A phenylalanine is the only aromatic residue in this largely helical site, where aliphatic side chains lie among lysines and acids. It belongs to the target, a RelE/ParE family toxin of a type II toxin-antitoxin system from the Bacteroidota/Chlorobiota group. The binder is a nanobody of 115 residues.

Target sequence: MKVISSQKFEKDLNKFPKITIDRIITKIKDLETGKENLDIRKLKSGSDYRLRVGDYRIIFEYDKLENETVILLHTVIHRKDAYK

Starting nanobody: QVQLQESGGGLVQAGGSLRLSCAASGSISRYFMMTWYRQAPGKQREWVATMLSSGTIFYASSVEGRFTLSRDNAKNTVYLQMNSLKPEDTAVYYCNLYQNGVDYWGQGTQVTVSS

The two are predicted to dock like this:
């Protein structure tokens, strides 16, 4: 499943500690390959989902591009900010 | 399928510089992630730097400020400029291109930094 990142996602990721960046990059690959045991939940409003990575949440949605489903990465936030 | 060939490794004194190249057999502009990893004997592979297709670059803290990742799409080549080298940078350096669930790897190039 193809992943597409946004400028906002990349900017937000760049703010975090470098070891966190490596973990998140790895989890993006896991998300794209459909690895089991990923902690994914649909957010209550809109079409967004979140993938938990330790204390961080990757916010994304599924979308269609031609005949294929793609993953659009919107942002990454610390869990303390996830309910705001 | 793309094939990758690293080059530019060698022996260098501490404080010196090397420029690693990763030549691809096809276009690199379609790959979502372009990454350098390194592995010293007996140690786990360590992430060094990643460039996204957008051009945004992330560096490991151990190399930030000393290493610069770049690309030349016309030459299908990814570069790692390594400045202010330290003995701790001694490793085999691997180039990786990633797209659509698939990782493509080179064979690696040895970098040795003498004190």
């Amino acid at each position: 499943m193809k992943v597409i990142s946004s400028q906002k996602f990349e900017k937000d990721l760049n703010k975090f500690p470098k070891i966190t960046i490596d973990r998140i990059i790895t989890k993006i690959k896991d998300l794209e390959t459909g690895k089991e045991n990923l902690d994914i939940r649909k957010l209550k409003s809109g079409s967004d989902y979140r993938l938990r990575v330790g204390d961080y949440r990757i916010i994304f949605e599924y979308d269609k591009l031609e005949n294929e489903t793609v993953i659009l990465l919107h942002t990454v936030i610390h869990r303390k900010d996830a309910y705001k | 399928q793309v094939q990758l060939q690293e080059s530019g490794g060698g022996l260098v004194q501490a404080g010196g510089s090397l420029r690693l190249s990763c030549a691809a057999s096809g276009s690199i502009s379609r790959y979502f992630m372009m990454t350098w990893y390194r592995q010293a004997p007996g140690k786990q592979r360590e992430w060094v730097a990643t460039m996204l297709s957008s051009g945004t670059i992330f560096y490991a803290s151990s190399v930030e400020g000393r290493f610069t990742l770049s690309r030349d799409n016309a030459k299908n080549t990814v570069y790692l400029q390594m400045n202010s080298l330290k003995p701790e940078d001694t490793a085999v350096y691997y180039c990786n291109l990633y797209q659509n669930g698939v990782d493509y790897w080179g064979q690696g190039t040895q970098v040795t930094v003498s004190s």

All structures and outcomes here come from prediction, not measurement, and real binding may differ. Residues are numbered sequentially along each chain, not by an antibody scheme. Each variant makes one substitution in the incumbent, the best design so far. The first incumbent is the starting nanobody, which has no reliably predicted position on the target.

## Variant 1: position 33

What happens when the binder's Met33, in CDR1, changes to Phe?

Result: The variant ranks higher and becomes the incumbent. The complex now has a defined arrangement, with Phe33 against the target's Ile25, Ile28 and Lys29. A rigid ring probably suits this hydrophobic helix surface better than flexible methionine.

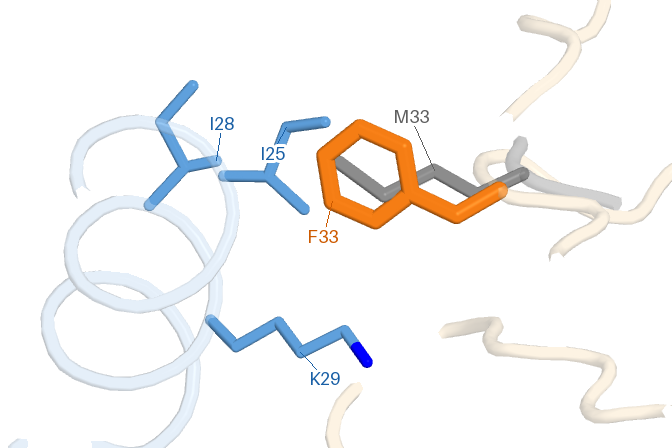
Met33 to Phe beside the target's Ile25, Ile28 and Lys29, with the old side chain gray, the new one orange and target residues blue. Throughout, dashed lines are the polar contacts of just the one model drawn; only those that persist from model to model count as bonds in the text.

## Variant 2: position 98

How does Tyr98 to Phe, in CDR3, fare?

Result: It is predicted to destabilize the complex greatly and is dropped. Tyr98 lies against the target's Lys29 and Glu32 and hydrogen bonds to Glu32, whereas the variant cannot be placed with confidence. Only the hydroxyl is removed, which suggests that this charged patch needs a polar partner.

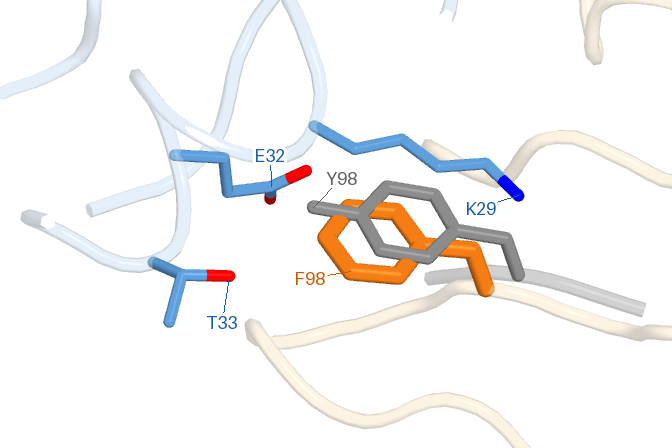
Tyr98 to Phe, with the target's Lys29, Glu32 and Thr33.

## Variant 3: position 58

What follows from Phe58 to Glu, in CDR2?

Result: Binding is predicted to be much weaker, so Phe58 stays. Its ring covers the target's Leu13, Asn14 and Ile21, and with glutamate no dependable binding mode emerges. A carboxylate is probably a poor replacement over this mostly nonpolar surface.

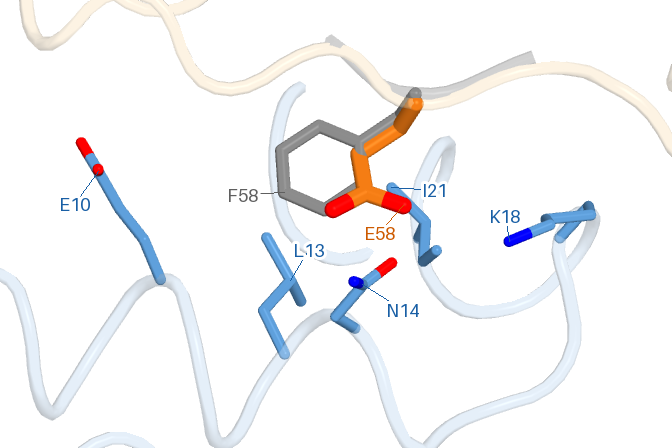
Phe58 to Glu, with the target's Glu10, Leu13, Asn14, Lys18 and Ile21.

## Variant 4: position 50

What does Thr50 to Pro do in CDR2?

Result: The variant ranks far lower and is set aside. Thr50 rests against the target's Ile25, while the proline version has no trustworthy placement. Proline lacks a backbone NH and restricts the chain, so it may distort this part of the binder.

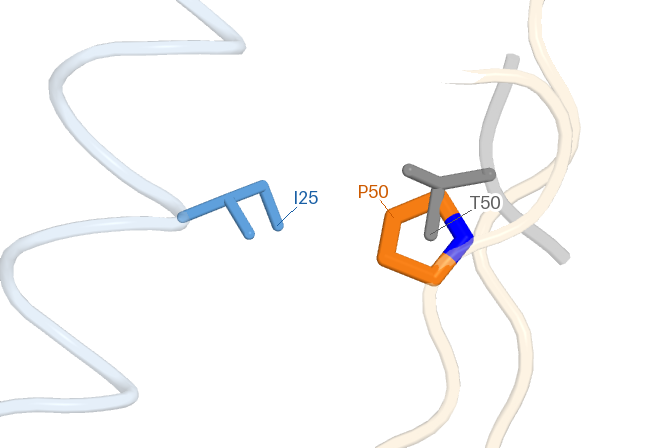
Thr50 to Pro, with the target's Ile25.

## Variant 5: position 52

What is the effect of Leu52 to Phe, in CDR2?

Result: This variant is predicted to bind much more tightly and takes over as incumbent. Leu52 reaches only the target's Glu10, but Phe52 also meets Phe9, Leu13 and Ile25. The larger ring appears to fill hydrophobic space that leucine leaves open. Elsewhere, the binder's Ser61 gains contact with the target's Lys18, and its Phe32 leaves Val3.

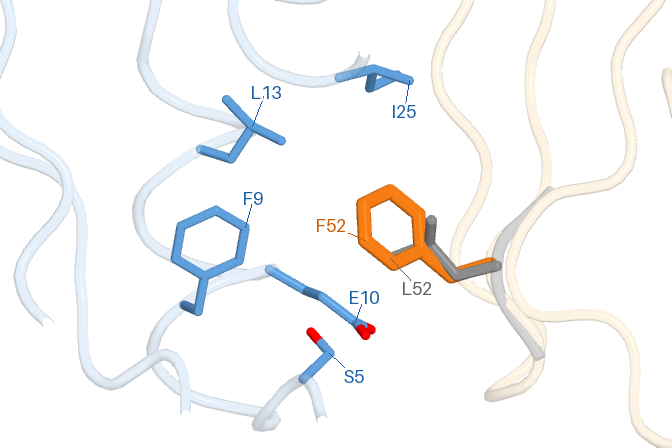
Leu52 to Phe, with the target's Ser5, Phe9, Glu10, Leu13 and Ile25.

## Variant 6: position 50

How does Thr50 to Met compare with the incumbent?

Result: The modelled interaction gets weaker, and Thr50 is kept. Although longer, methionine only grazes the target's Ile25, which threonine contacts well. The binder's Phe33 loses Ile28, its Phe52 loses Leu13, and its Trp47 trades packing against the target's Asp22 for a hydrogen bond. The extra length may unsettle neighboring contacts.

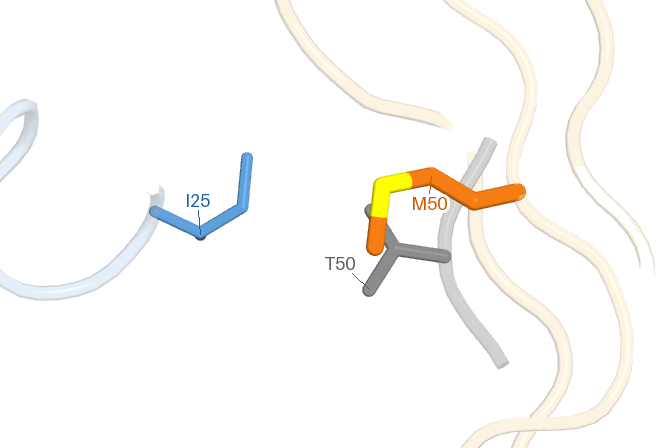
Thr50 to Met, with the target's Ile25.

## Variant 7: position 56

What comes of Thr56 to Ser, in CDR2?

Result: The ranking is essentially unchanged, and the incumbent stands. Both residues touch the target's Glu10 and hydrogen bond to it. Threonine's methyl group therefore seems to add little.

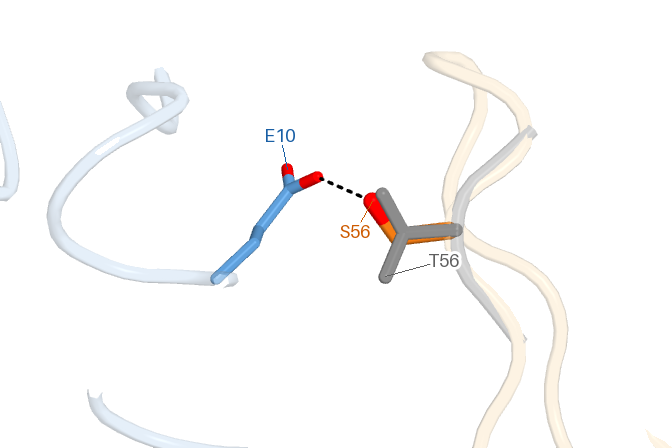
Thr56 to Ser, with the target's Glu10.

## Variant 8: position 58

What happens with Phe58 to Gly?

Result: The substitution is expected to hurt badly and is discarded. Phe58 now spans the target's Glu10, Leu13, Asn14 and Ile21, and without it the model finds no convincing complex. Glycine adds no charge, so losing the ring seems damaging in itself.

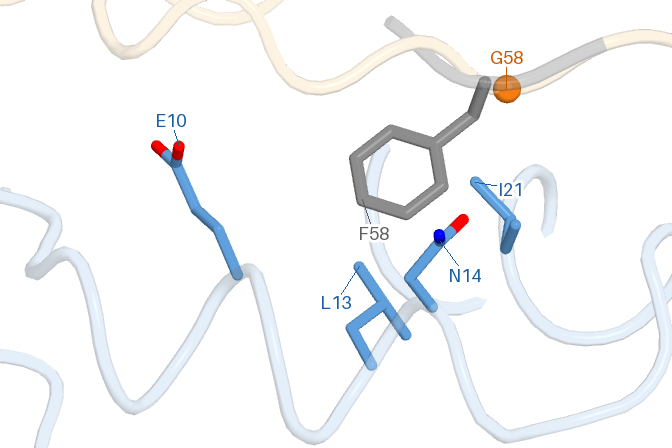
Phe58 to Gly, with the target's Glu10, Leu13, Asn14 and Ile21.

## Variant 9: position 32

How does the design respond to Phe32 to Ile, in CDR1?

Result: It ranks about level with the incumbent, which is retained. Phe32 touches the target's Ser5 and Ile28, while isoleucine touches Val3 instead. The binder's Tyr37 also gains a hydrogen bond to the target's Asp22. These changes may offset one another.

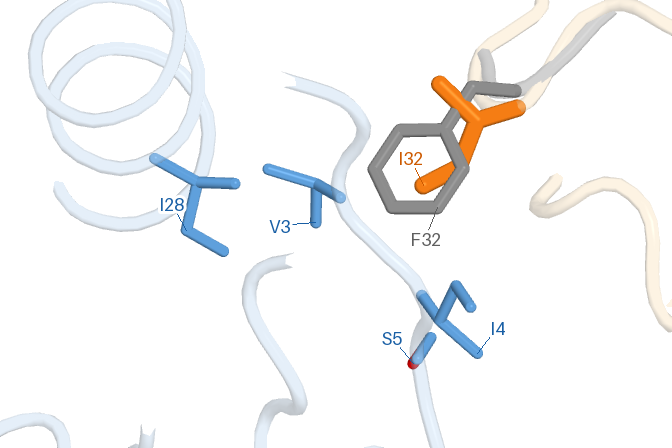
Phe32 to Ile, with the target's Val3, Ile4, Ser5 and Ile28.

## Variant 10: position 98

What does Tyr98 to Ser bring?

Result: The substitution is predicted to stabilize the complex and is carried forward. Tyrosine's packing against the target's Lys29 and Glu32, and its bond to Glu32, give way to a serine hydrogen bond with Lys29. Taken with the phenylalanine variant, this suggests that a hydroxyl matters more here than a ring.

Nearby binder residues adjust. Thr35 also bonds to Lys29, Tyr31 meets the target's Ile4, and Phe32 leaves Ser5. Phe33 exchanges Ile25 and Lys29 for Val3.

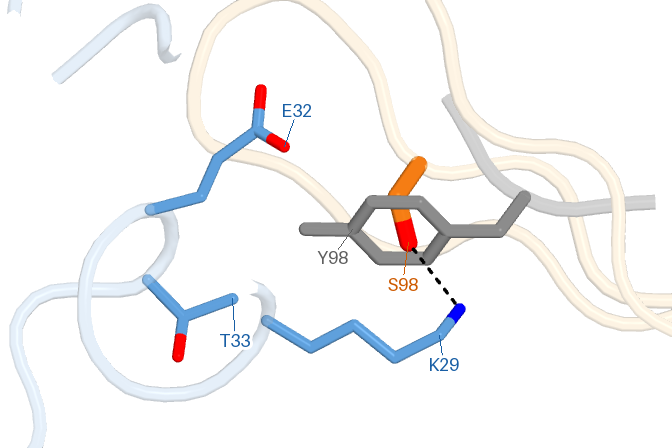
Tyr98 to Ser, with the target's Lys29, Glu32 and Thr33.

## Variant 11: position 101

What is the outcome of Gly101 to Glu, in CDR3?

Result: The modelled interaction gets much weaker, so glycine remains. The backbone of Gly101 hydrogen bonds to the target's Glu32. Glutamate loses that bond and instead touches the target's Met1 and bonds to its backbone. Contact with the target's Lys18 also passes from Ser61 to Trp47. A side chain here may displace the loop from Glu32.

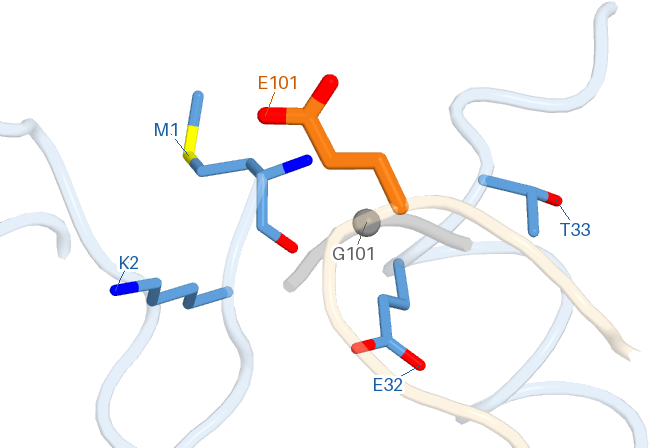
Gly101 to Glu, with the target's Met1, Lys2, Glu32 and Thr33.

## Variant 12: position 56

Where does Thr56 to Tyr leave the design?

Result: It ranks far lower and is not kept. Tyrosine lies against the target's Glu10 and Asn14 but lacks the hydrogen bond to Glu10 that threonine and serine share. Its hydroxyl probably sits too far from the backbone to take their place.

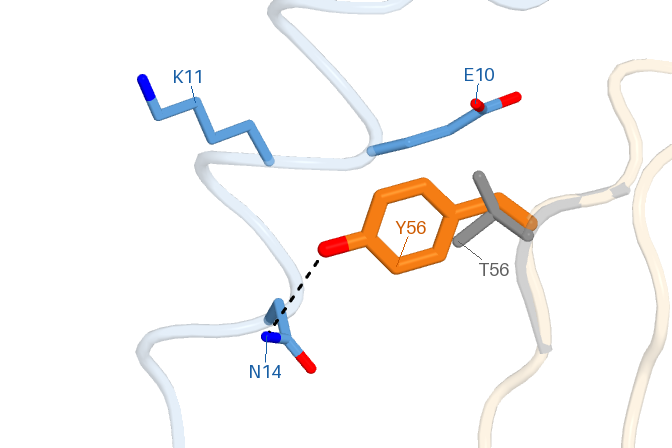
Thr56 to Tyr, with the target's Glu10, Lys11 and Asn14.

## Variant 13: position 58

What results from Phe58 to Asp?

Result: Much weaker binding is predicted, and the incumbent holds. Phe58 by now contacts the target's Ile25 as well as Glu10, Leu13, Asn14 and Ile21, whereas the aspartate variant's placement is uncertain. Like glutamate and glycine, aspartate presumably cannot supply the broad nonpolar face needed here.

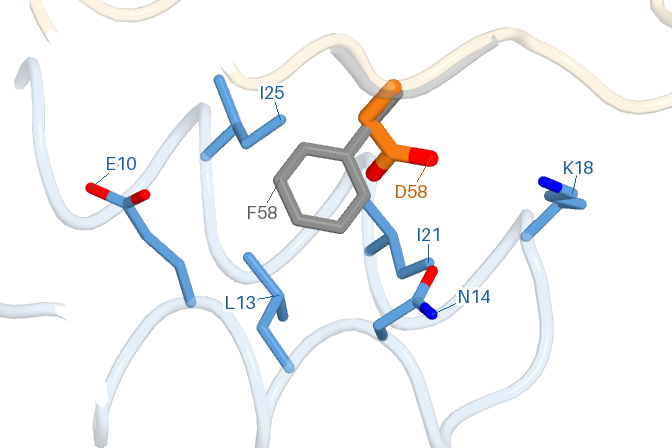
Phe58 to Asp, with the variant laid onto the incumbent's pose beside the target's Glu10, Leu13, Asn14, Lys18, Ile21 and Ile25.

## Variant 14: position 31

What does Tyr31 to Phe do in CDR1?

Result: It is expected to hurt considerably, so Tyr31 stays. Tyrosine rests on the target's Ile4, while phenylalanine keeps no consistent contact. The binder's Phe32 gains Val3 and Ser5, Phe33 moves from Val3 to Ile25, Trp47 loses Ile25, and Thr35 loses its bond to Lys29. The contacts do not explain why removing the hydroxyl causes this shift.

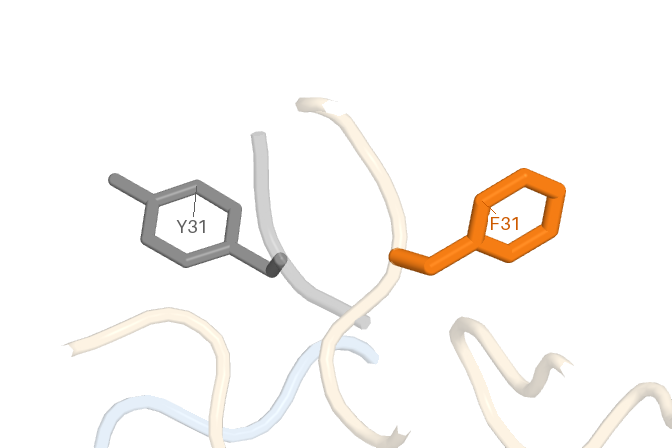
Tyr31 to Phe, with the old binder laid onto the new pose and no target residue close enough to draw.

## Variant 15: position 101

How does Gly101 to Ala turn out?

Result: The complex is predicted to be strongly destabilized, and the variant is dropped. Alanine touches the target's Met1, but the backbone bonds from binder positions 100 and 101 to Glu32 both disappear. Even a methyl group seems to disturb the loop, so charge alone is unlikely to explain the glutamate result.

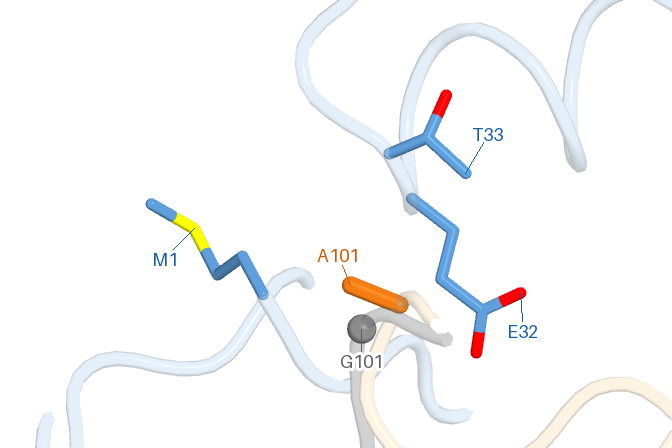
Gly101 to Ala, with the target's Met1, Glu32 and Thr33.

## Variant 16: position 101

What happens when Gly101 changes to Ser?

Result: The variant ranks far below the incumbent and is set aside. Serine only brushes the target's Met1, Glu32 and Thr33, and the backbone bond to Glu32 is lost. The binder's Phe52 gains Leu13, but Trp47 loses Ile25, Phe58 loses Glu10, and Ser61 loses Lys18. This position probably needs glycine's small size or backbone freedom.

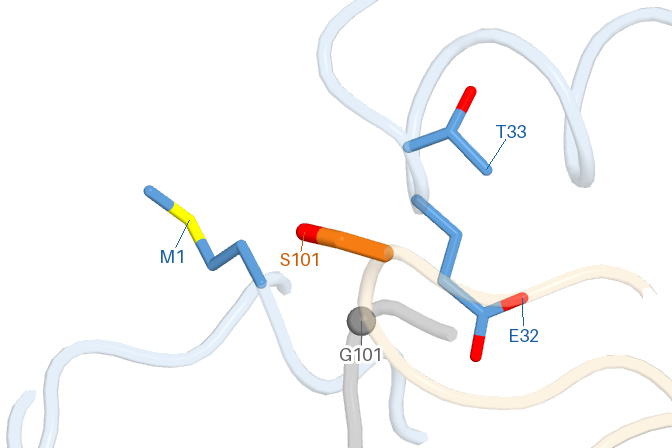
Gly101 to Ser, with the target's Met1, Glu32 and Thr33.

## What the target wants

The best design combines Met33 to Phe, Leu52 to Phe and Tyr98 to Ser. It ranks far higher than the start, and its interface is predicted with confidence.

Final nanobody: QVQLQESGGGLVQAGGSLRLSCAASGSISRYFFMTWYRQAPGKQREWVATMFSSGTIFYASSVEGRFTLSRDNAKNTVYLQMNSLKPEDTAVYYCNLSQNGVDYWGQGTQVTVSS

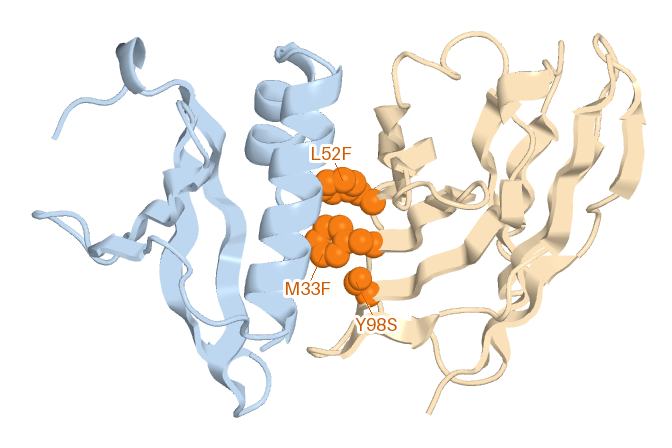
The final complex, with the target pale blue, the binder pale orange and the side chains that differ from the start as orange spheres.

The predictions favor aromatic rings over the target's hydrophobic surface. The binder's Phe33 covers Val3 and Ile28, Phe52 covers Ser5, Phe9, Glu10 and Ile25, and Phe58 stretches from Glu10, Leu13 and Asn14 to Ile21 and Ile25. Compact Thr50 and the untested framework residue Trp47 also meet Ile25, while Tyr31 rests on Ile4.

For the target's charged residues, the predictions favor short polar partners. Glu10 takes hydrogen bonds from the binder's Ser54 and Thr56, and serine does about as well at 56. Lys29 bonds to the binder's Thr35, Asn96 and Ser98, and Glu32 to the backbone of Asn100 and Gly101. The binder's Glu64, also untested, forms a salt bridge with the target's Lys18.

Binder position 32 tolerates either Phe or Ile. The predictions argue against acids or glycine at 58, proline or methionine at 50, tyrosine at 56, phenylalanine at 31 or 98, and every replacement tried for Gly101.